# Fitting a minibinder to a helical face of an archaeal ferredoxin

The surface covered by this 81-residue minibinder is mostly helical, with hydrophobic side chains bordered by lysines, arginines and a short loop. It belongs to a 4Fe-4S ferredoxin from a Candidatus Bathyarchaeota archaeon. Nothing was measured in the lab: all structures and effects on binding are computed.

Target sequence: MTLSLLSLNVGSRRLVDSDLLVYGVCLAEECPEALKEASRERIPLGVCLEEHHMNVVGFKIATILKVAHPKSLAVLTVDGSPHCVQLHFAAEQARRLTDAKTELSHFVVEKGVLTQISSETIRLARHLSAIQKRLEGRTGA

Starting binder: GEYEEYYEYFLDLFEDLFENSEYFAGYSDEDKEYYADLIAYAFAEMKYYYGDESAYDALSDAFDGDEDAMARFFVELFKNL

Backbone model:
């Protein structure tokens, strides 16, 4: 059974000390094995990033972190999708503003391969000039 | 209908809060209306369309009834989404 992020009752006791996964629902069709692997020992919460305003999605994630204090939150998206990267940004912003102790992890899928992405990489992704400088340094050989 | 009742309730609540808040005194009337709309929209969407009827009460408890702190939290959230 697939639970929806946006319909989740934030007062549910199942969220206390829980390990959560928030993922783009397209993964169930595109990358079912990667989704299955990422869902191990986690409560999967699907969201359609193309049908829902990111303000509402971010609002819900922040509410969960502030109210339920889950043990961990993992975010899983398809690499290269513009809407998907916003989910990673929203989770980082929500964690920062709630000052939550929740352990935040980021994953992306590309060609069926699940890759863990650091919070530092997510933060860097908002700063094109910093990325540009790193790319210029890469060619220094 | 019921959605409009929820939206109008939260809109009035947060517009009144922004008007009476010293923290938001420096905000233009347009910005106050904009953020009140975003917050009211989010609560109404959660309550009416997604069935999360406990969200406002749970957030109120998490902020110890400090609605100004709650408003500041969501304004900061929305600025960076």

At the outset, the binder's second and fourth helices met around the target's Phe59, its third helix lay along the target's Thr63, Lys66 and Val67, and its C-terminal end reached the target's Gln93 and Leu97. Each variant mutated the binder and was compared with the parent sequence, the best design up to that point.

## 1. Glu76Ala and Phe78Tyr

Glu76 touched the target's Leu97 and made a backbone hydrogen bond to Gln93, while Phe78 lay against the target's Asn55 and Phe59. The pair was predicted to be neutral, and the parent sequence stayed. Ala76 preserved both interactions. Tyr78 gave up Phe59 but hydrogen-bonded to the Asn55 backbone, possibly an even trade.

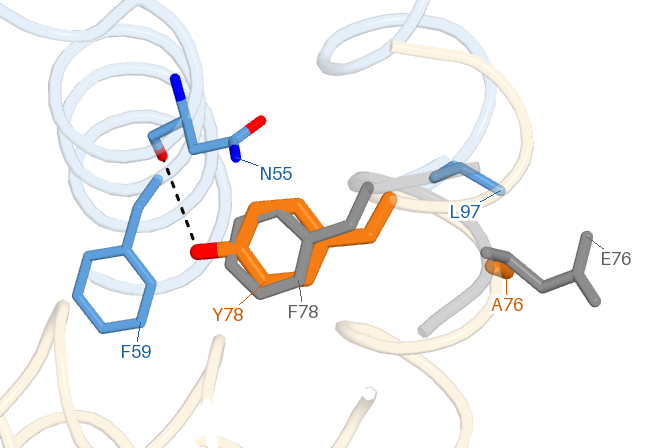
Glu76Ala and Phe78Tyr near the target's Asn55, Phe59 and Leu97, with old side chains in gray, new ones in orange and target residues in blue. The close-ups each come from a single predicted structure, whose polar contacts are dashed; the discussion ignores those that don't recur across predictions.

## 2. Leu17Thr and Ala58Leu

Leu17, in the first helix, had no lasting contact with the target, and Ala58 touched the target's Val67. Predicted binding was improved, and this variant became the parent sequence. Leu58 spanned the target's Val10 and Val67, while Thr17 stayed off the interface. A longer hydrophobic side chain bridging two valines is the likelier explanation, although neither mutation was tried alone.

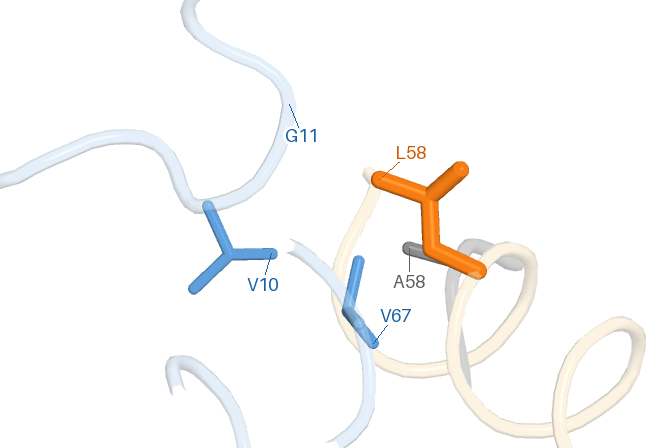
Ala58Leu beside the target's Val10, Gly11 and Val67.

## 3. Met46Tyr and Ala62Gln

Met46 rested on the target's Phe59 and Lys60, and the binder's Ala62 on the target's Lys66. The modelled interface deteriorated sharply. Yet Tyr46 added hydrogen bonds to the target backbone at Val56 and Lys60, and Gln62 also reached Val67. These gains do not explain the loss, though the larger side chains may have been hard to accommodate.

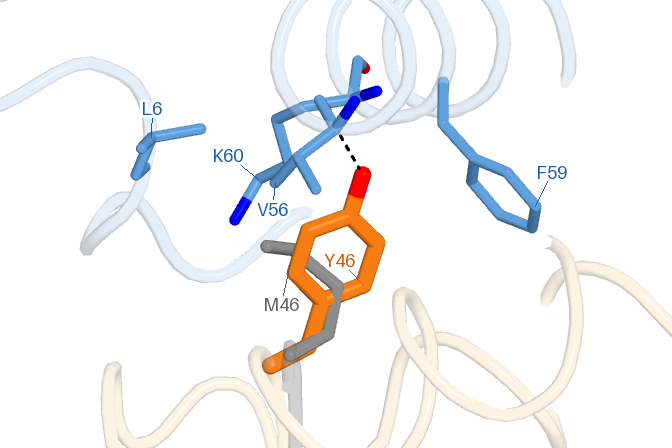
Met46Tyr among the target's Leu6, Val56, Phe59 and Lys60.

## 4. Phe43Arg and Leu77Asn

Phe43 packed against the target's Phe59, and Leu77 against the target's Ala62, Gln93 and Leu97. These mutations were predicted to be severely deleterious. The binder could no longer be placed reliably, so its new contacts are unknown. Putting charged and polar groups into two hydrophobic sites probably removed important packing.

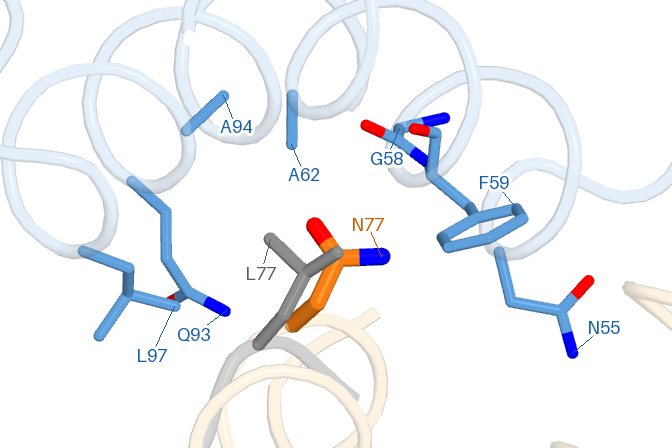
Leu77Asn with the target's Phe59, Ala62, Gln93 and Leu97.

## 5. Asp52Met and Leu77Val

Asp52, in a binder loop, touched the target's Asn9 and Val10, hydrogen-bonded to the Val10 backbone and formed a salt bridge with Lys60. Leu77 sat against the target's Ala62, Gln93 and Leu97. Predicted binding was reduced. Met52 still touched Val10 and Lys60 but made neither polar interaction, and the shorter Val77 lost Gln93. Either loss could have been responsible.

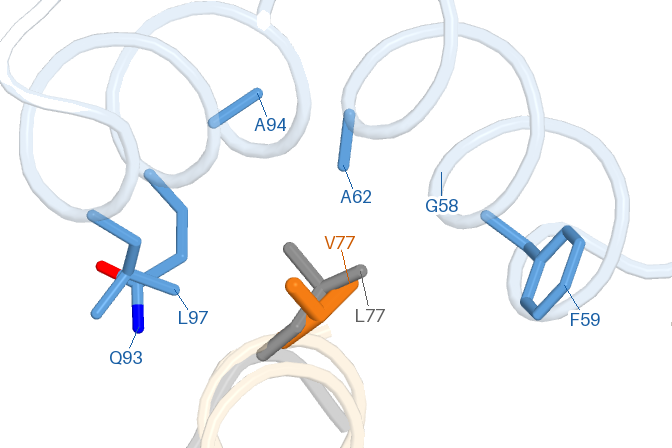
Leu77Val facing the target's Ala62, Gln93 and Leu97.

## 6. Phe43Tyr and Ala62Gln

The binder's Phe43 and Ala62 contacted the target's Phe59 and Lys66, respectively. Changing them was predicted to diminish binding greatly. Tyr43 held on to Phe59 and Gln62 again added Val67, while the binder's Asn80 lost the target's Gln93. Gln62 was shared with variant 3, which makes it a suspect, but the tyrosine hydroxyl may also have been costly to bury.

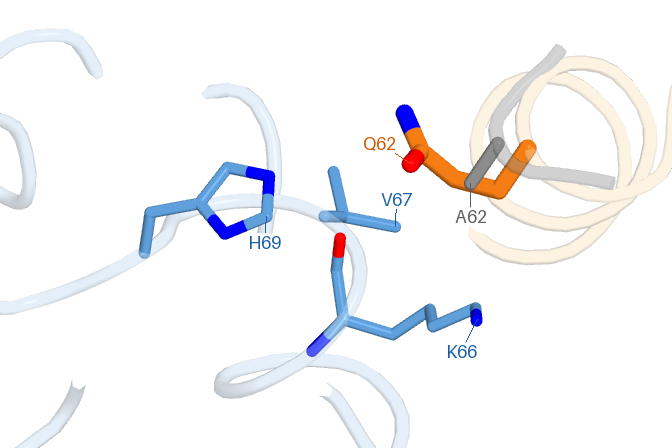
Ala62Gln near the target's Lys66, Val67 and His69.

## 7. Leu59Tyr and Asn80Asp

Leu59 lay across the target's Thr63, Lys66 and Val67. Asn80 touched the target's Gln93 and made a backbone hydrogen bond to Arg126. The variant was predicted to destabilize the complex markedly. Tyr59 hydrogen-bonded to Thr63 and reached the target's Phe59 but left Lys66 and Val67, and Asp80 lost Gln93. The binder's Asp52 and Leu58 also shed contacts with the target's Asn9–Val10 loop, suggesting that the disturbance spread.

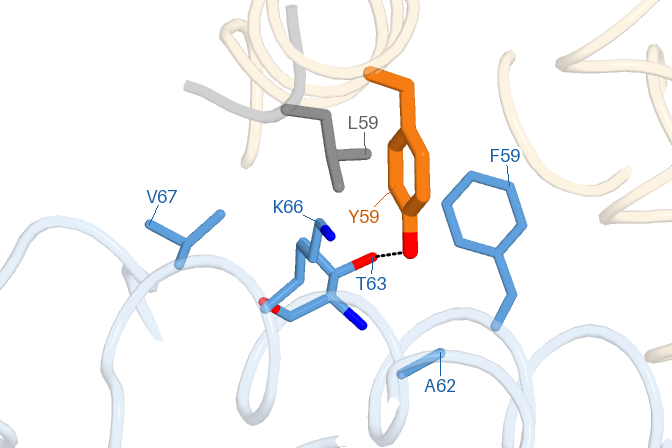
Leu59Tyr alongside the target's Phe59, Thr63, Lys66 and Val67.

## 8. Phe73Glu and Phe74Met

Phe73 covered the target's Ala62, Leu97 and Thr98, and Phe74 met the target's Phe59. Predicted binding fell steeply. Glu73 only grazed Leu97 and Thr98, although Met74 retained Phe59. A carboxylate is a poor substitute for a ring on a largely nonpolar patch, which plausibly accounts for some of the drop.

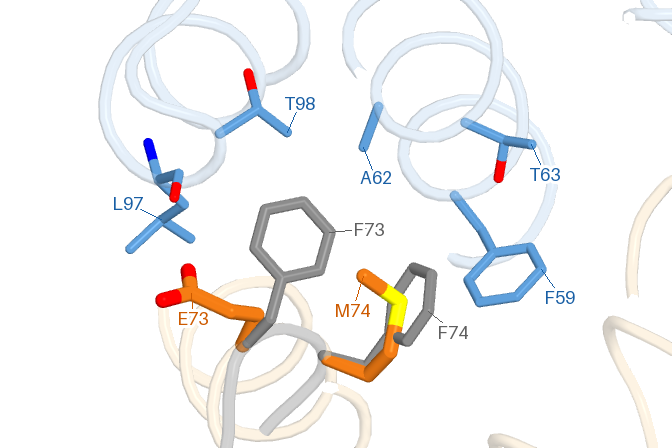
Phe73Glu and Phe74Met opposite the target's Phe59, Ala62, Leu97 and Thr98.

## 9. Ala55Ile and Phe63Asp

Ala55 just brushed the target's Val10, while Phe63 leaned on the target's Lys66. The combination was predicted to be strongly deleterious. Ile55 reached the target's Phe59, but Asp63 made no persistent contact, despite having the opposite charge to Lys66. The lysine's hydrocarbon stem may have been what the ring used, and crowding by isoleucine is also possible.

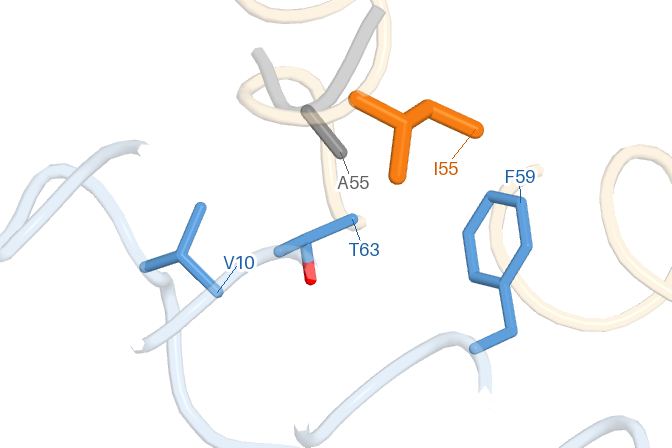
Ala55Ile near the target's Val10, Phe59 and Thr63.

## 10. Tyr50Asp and Leu77Phe

Tyr50 packed against the target's Leu6 and His52, hydrogen-bonding to the latter, and Leu77 touched the target's Ala62, Gln93 and Leu97. The modelled interface became much worse. Asp50 swapped the tyrosine's contacts for a salt bridge with the target's Lys60, and Phe77 additionally reached the target's Gly58 and Ala94. The lost tyrosine packing may have outweighed these gains, or phenylalanine may have been too bulky.

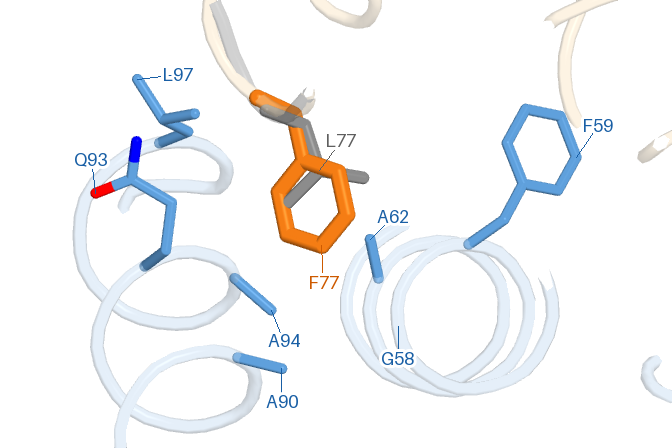
Leu77Phe among the target's Gly58, Ala62, Gln93, Ala94 and Leu97.

## 11. Phe43Trp and Asp52Asn

Phe43 contacted the target's Phe59, while Asp52 linked the target's Asn9–Val10 loop to Lys60. Predicted binding was greatly reduced. Trp43 still met Phe59. Asn52 hydrogen-bonded to Lys60 and the target's Leu6 backbone, but the salt bridge and the contacts with Asn9 and Val10 disappeared. As in variant 5, losing the charge may have mattered, and here the larger ring could have added strain.

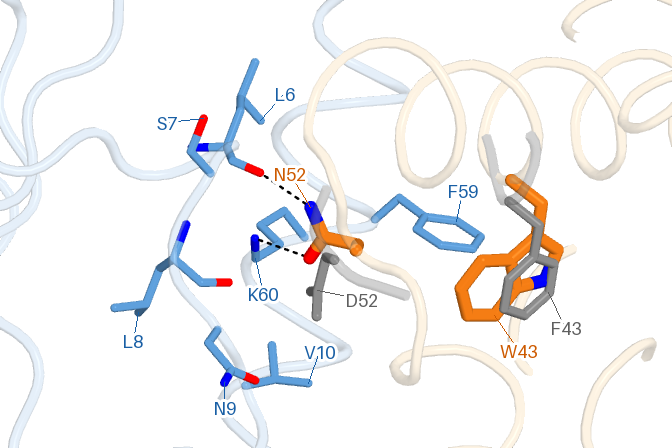
Asp52Asn and Phe43Trp with the target's Leu6, Asn9, Val10, Phe59 and Lys60.

## 12. Leu59Phe and Leu81Ile

Leu59 spanned the target's Thr63, Lys66 and Val67, and Leu81 touched the target's Asn55 and Ala90. Together the mutations were predicted to destabilize the complex substantially. The new phenylalanine missed Val67, while Ile81 exchanged Asn55 for the target's Met54 and Gly58. Both replacements were hydrophobic, so shape seems the likelier problem.

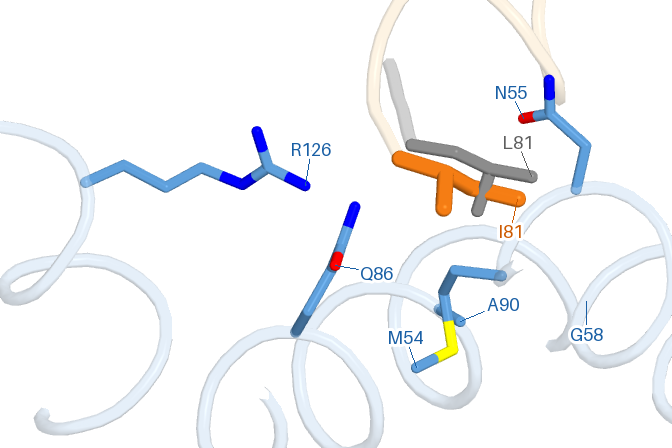
Leu81Ile beside the target's Met54, Asn55, Gly58 and Ala90.

## 13. Leu59Phe and Glu76Met

The same leucine, lying over the target's Thr63, Lys66 and Val67, was changed along with Glu76, which touched the target's Leu97. A large loss of binding was predicted. Met76 kept Leu97, and the phenylalanine again missed Val67. Every aromatic tried at binder position 59 had lost that valine, suggesting that a flat ring fits less well than branched leucine.

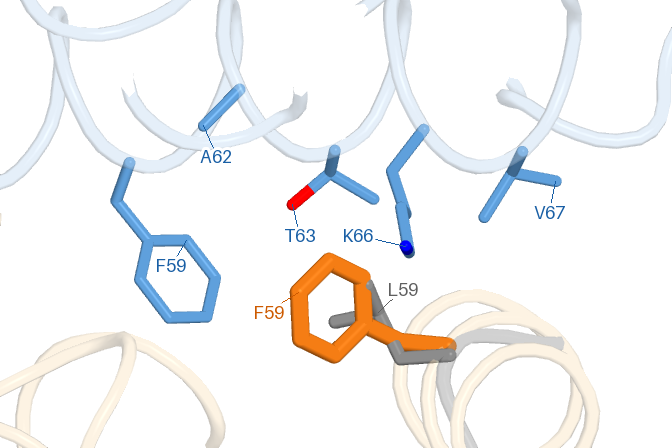
Leu59Phe against the target's Thr63, Lys66 and Val67.

## 14. Ala62Leu and Phe74Leu

The binder's Ala62 sat by the target's Lys66, and Phe74 by the target's Phe59. The modelled interface deteriorated badly. Leu74 retained Phe59 and Leu62 gained the target's Val67, but the binder's Leu59 lost both Val67 and Thr63. Extra bulk at position 62 may have displaced this neighbour, though the missing ring at 74 could also have contributed.

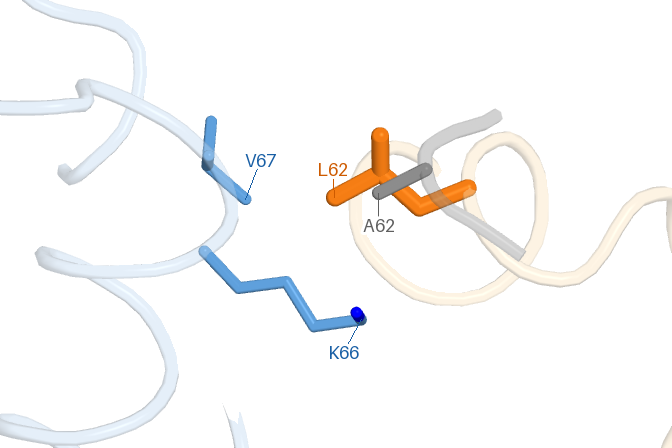
Ala62Leu next to the target's Lys66 and Val67.

## 15. Gly51Thr and Phe73Tyr

Gly51 made glancing contact with the target's Asn9, and Phe73 covered the target's Ala62, Leu97 and Thr98. Predicted binding was essentially unchanged, so the parent sequence was retained. Thr51 remained peripheral. Tyr73 kept the ring's packing and hydrogen-bonded to Thr98 and the Ala62 backbone, bonds that perhaps only repaid the cost of taking its hydroxyl out of water.

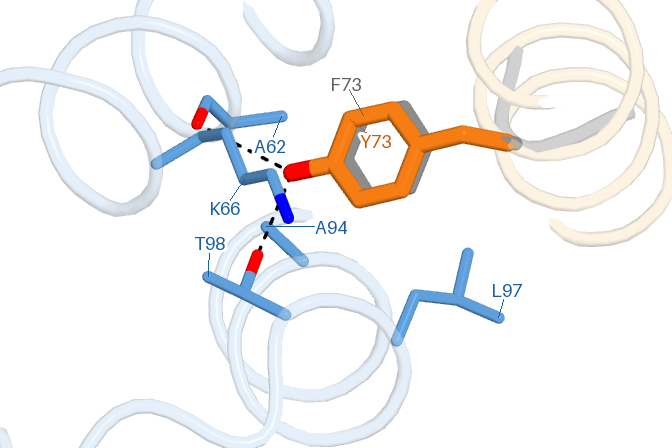
Phe73Tyr by the target's Ala62, Leu97 and Thr98.

## 16. Ala42Asn and Glu76Asp

Ala42 touched the target's Phe59, and Glu76 the target's Leu97. The pair was predicted to boost binding and joined Thr17 and Leu58 in a new parent sequence. Both contacts survived, and Asp76 formed a salt bridge with the target's Arg96, although the binder's Tyr41 lost the target's Val56. The shorter acid may have positioned its charge better, but its effect cannot be separated from that of Asn42.

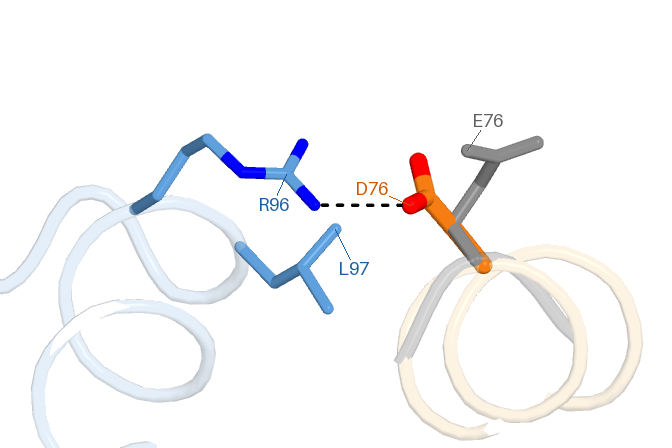
Glu76Asp near the target's Arg96 and Leu97.

## 17. Asn42Trp and Leu81Glu

Asn42 lay against the target's Phe59, and Leu81 now touched the target's Met54, Asn55 and Ala90. The variant was predicted to be highly deleterious. Trp42 added the target's Val56, but Glu81 kept only Asn55, and the salt bridge from Asp76 to the target's Arg96 vanished. A charge probably suited the nonpolar Met54–Ala90 site poorly, and tryptophan may have shifted the binder.

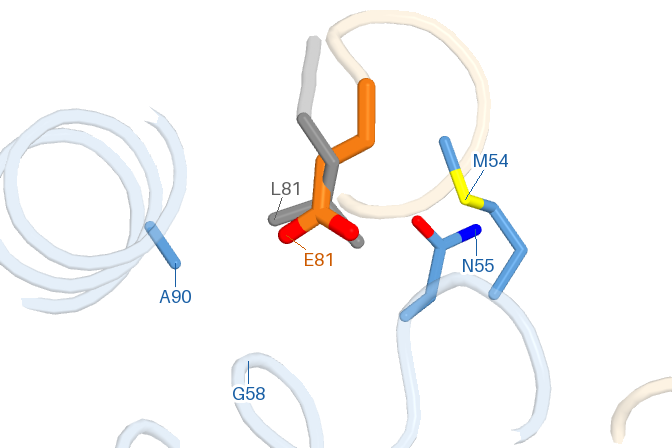
Leu81Glu with the target's Met54, Asn55, Gly58 and Ala90.

## 18. Met46Tyr and Leu59Asn

Met46 contacted the target's Phe59 and Lys60, and Leu59 the target's Thr63, Lys66 and Val67. Predicted binding dropped a long way. Tyr46 extended to the target's Leu6 and Val56, but Asn59 was left with only a hydrogen bond to Thr63, and the Arg96 salt bridge was lost again. The missing leucine packing is a plausible cause, though Tyr46 had also featured in a large decline in variant 3.

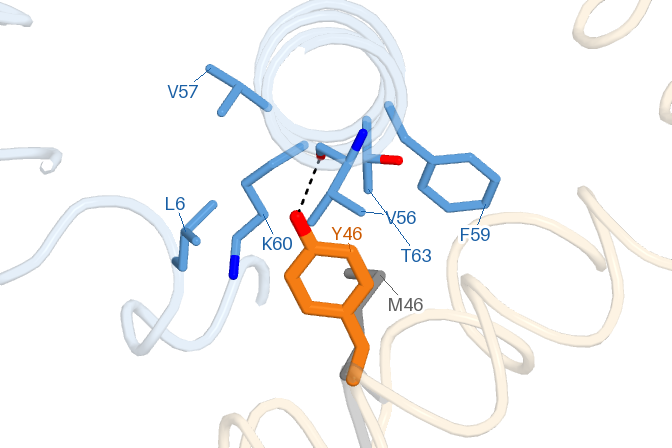
Met46Tyr surrounded by the target's Leu6, Val56, Phe59 and Lys60.

## 19. Asp76Gln and Leu81Val

Asp76 paired with the target's Arg96 and touched Leu97, while Leu81 met the target's Met54, Asn55 and Ala90. These mutations were predicted to diminish binding, and the parent sequence stood. Uncharged Gln76 kept Leu97 without the salt bridge, and the smaller Val81 lost Asn55. Both changes may have contributed.

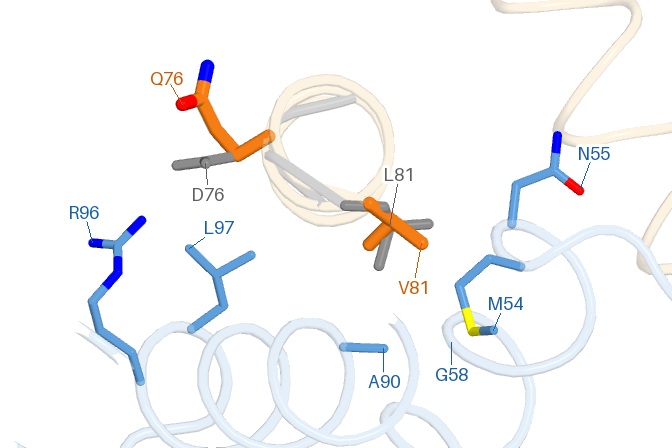
Leu81Val and Asp76Gln facing the target's Met54, Asn55, Ala90, Arg96 and Leu97.

## The resulting design and what the target wants

The best design was variant 16, carrying Leu17Thr, Ala42Asn, Ala58Leu and Glu76Asp. Its predicted binding was far better than the starting binder's, with a confidently modelled interface.

Final binder: GEYEEYYEYFLDLFEDTFENSEYFAGYSDEDKEYYADLIAYNFAEMKYYYGDESAYDLLSDAFDGDEDAMARFFVDLFKNL

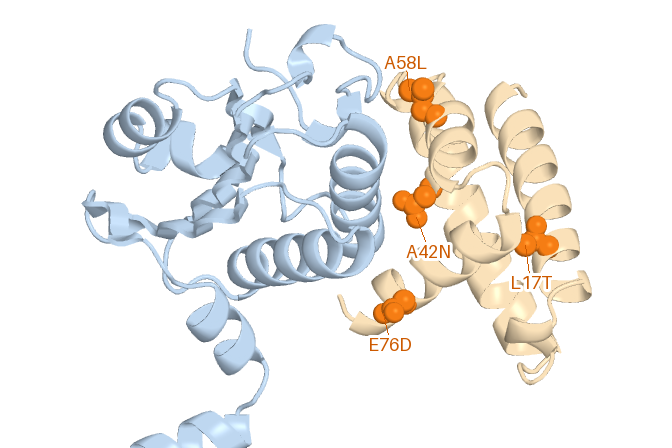
The whole final complex, with the target in pale blue, the binder in pale orange and side chains that differ from the start as orange spheres.

Because mutations came in pairs, preferences at single positions remain inferences. The predictions favor a hydrophobic centre, with the binder's Phe43, Met46, Phe74 and an aromatic at 78 around the target's Asn55–Lys60 stretch, especially Phe59. They favor Phe or Tyr at 73 and leucine at 77 against the target's Ala62 and Leu97, and leucine at 81 by the target's Met54 and Ala90.

Along the target's Val10, Thr63, Lys66 and Val67, the favored binder residues are leucines at 58 and 59, a small alanine at 62 and phenylalanine at 63. At the edges, the predictions favor Tyr50 against the target's Leu6 and His52, and aspartates at 52 and 76 paired with the target's Lys60 and Arg96.

The predictions argue against charges in the hydrophobic sites, rings at binder position 59, added bulk at 43, 46 or 62, and giving up either salt bridge. Extra contacts or hydrogen bonds were no guarantee of better predicted binding: both improvements added an interaction at the rim while leaving the central packing largely intact.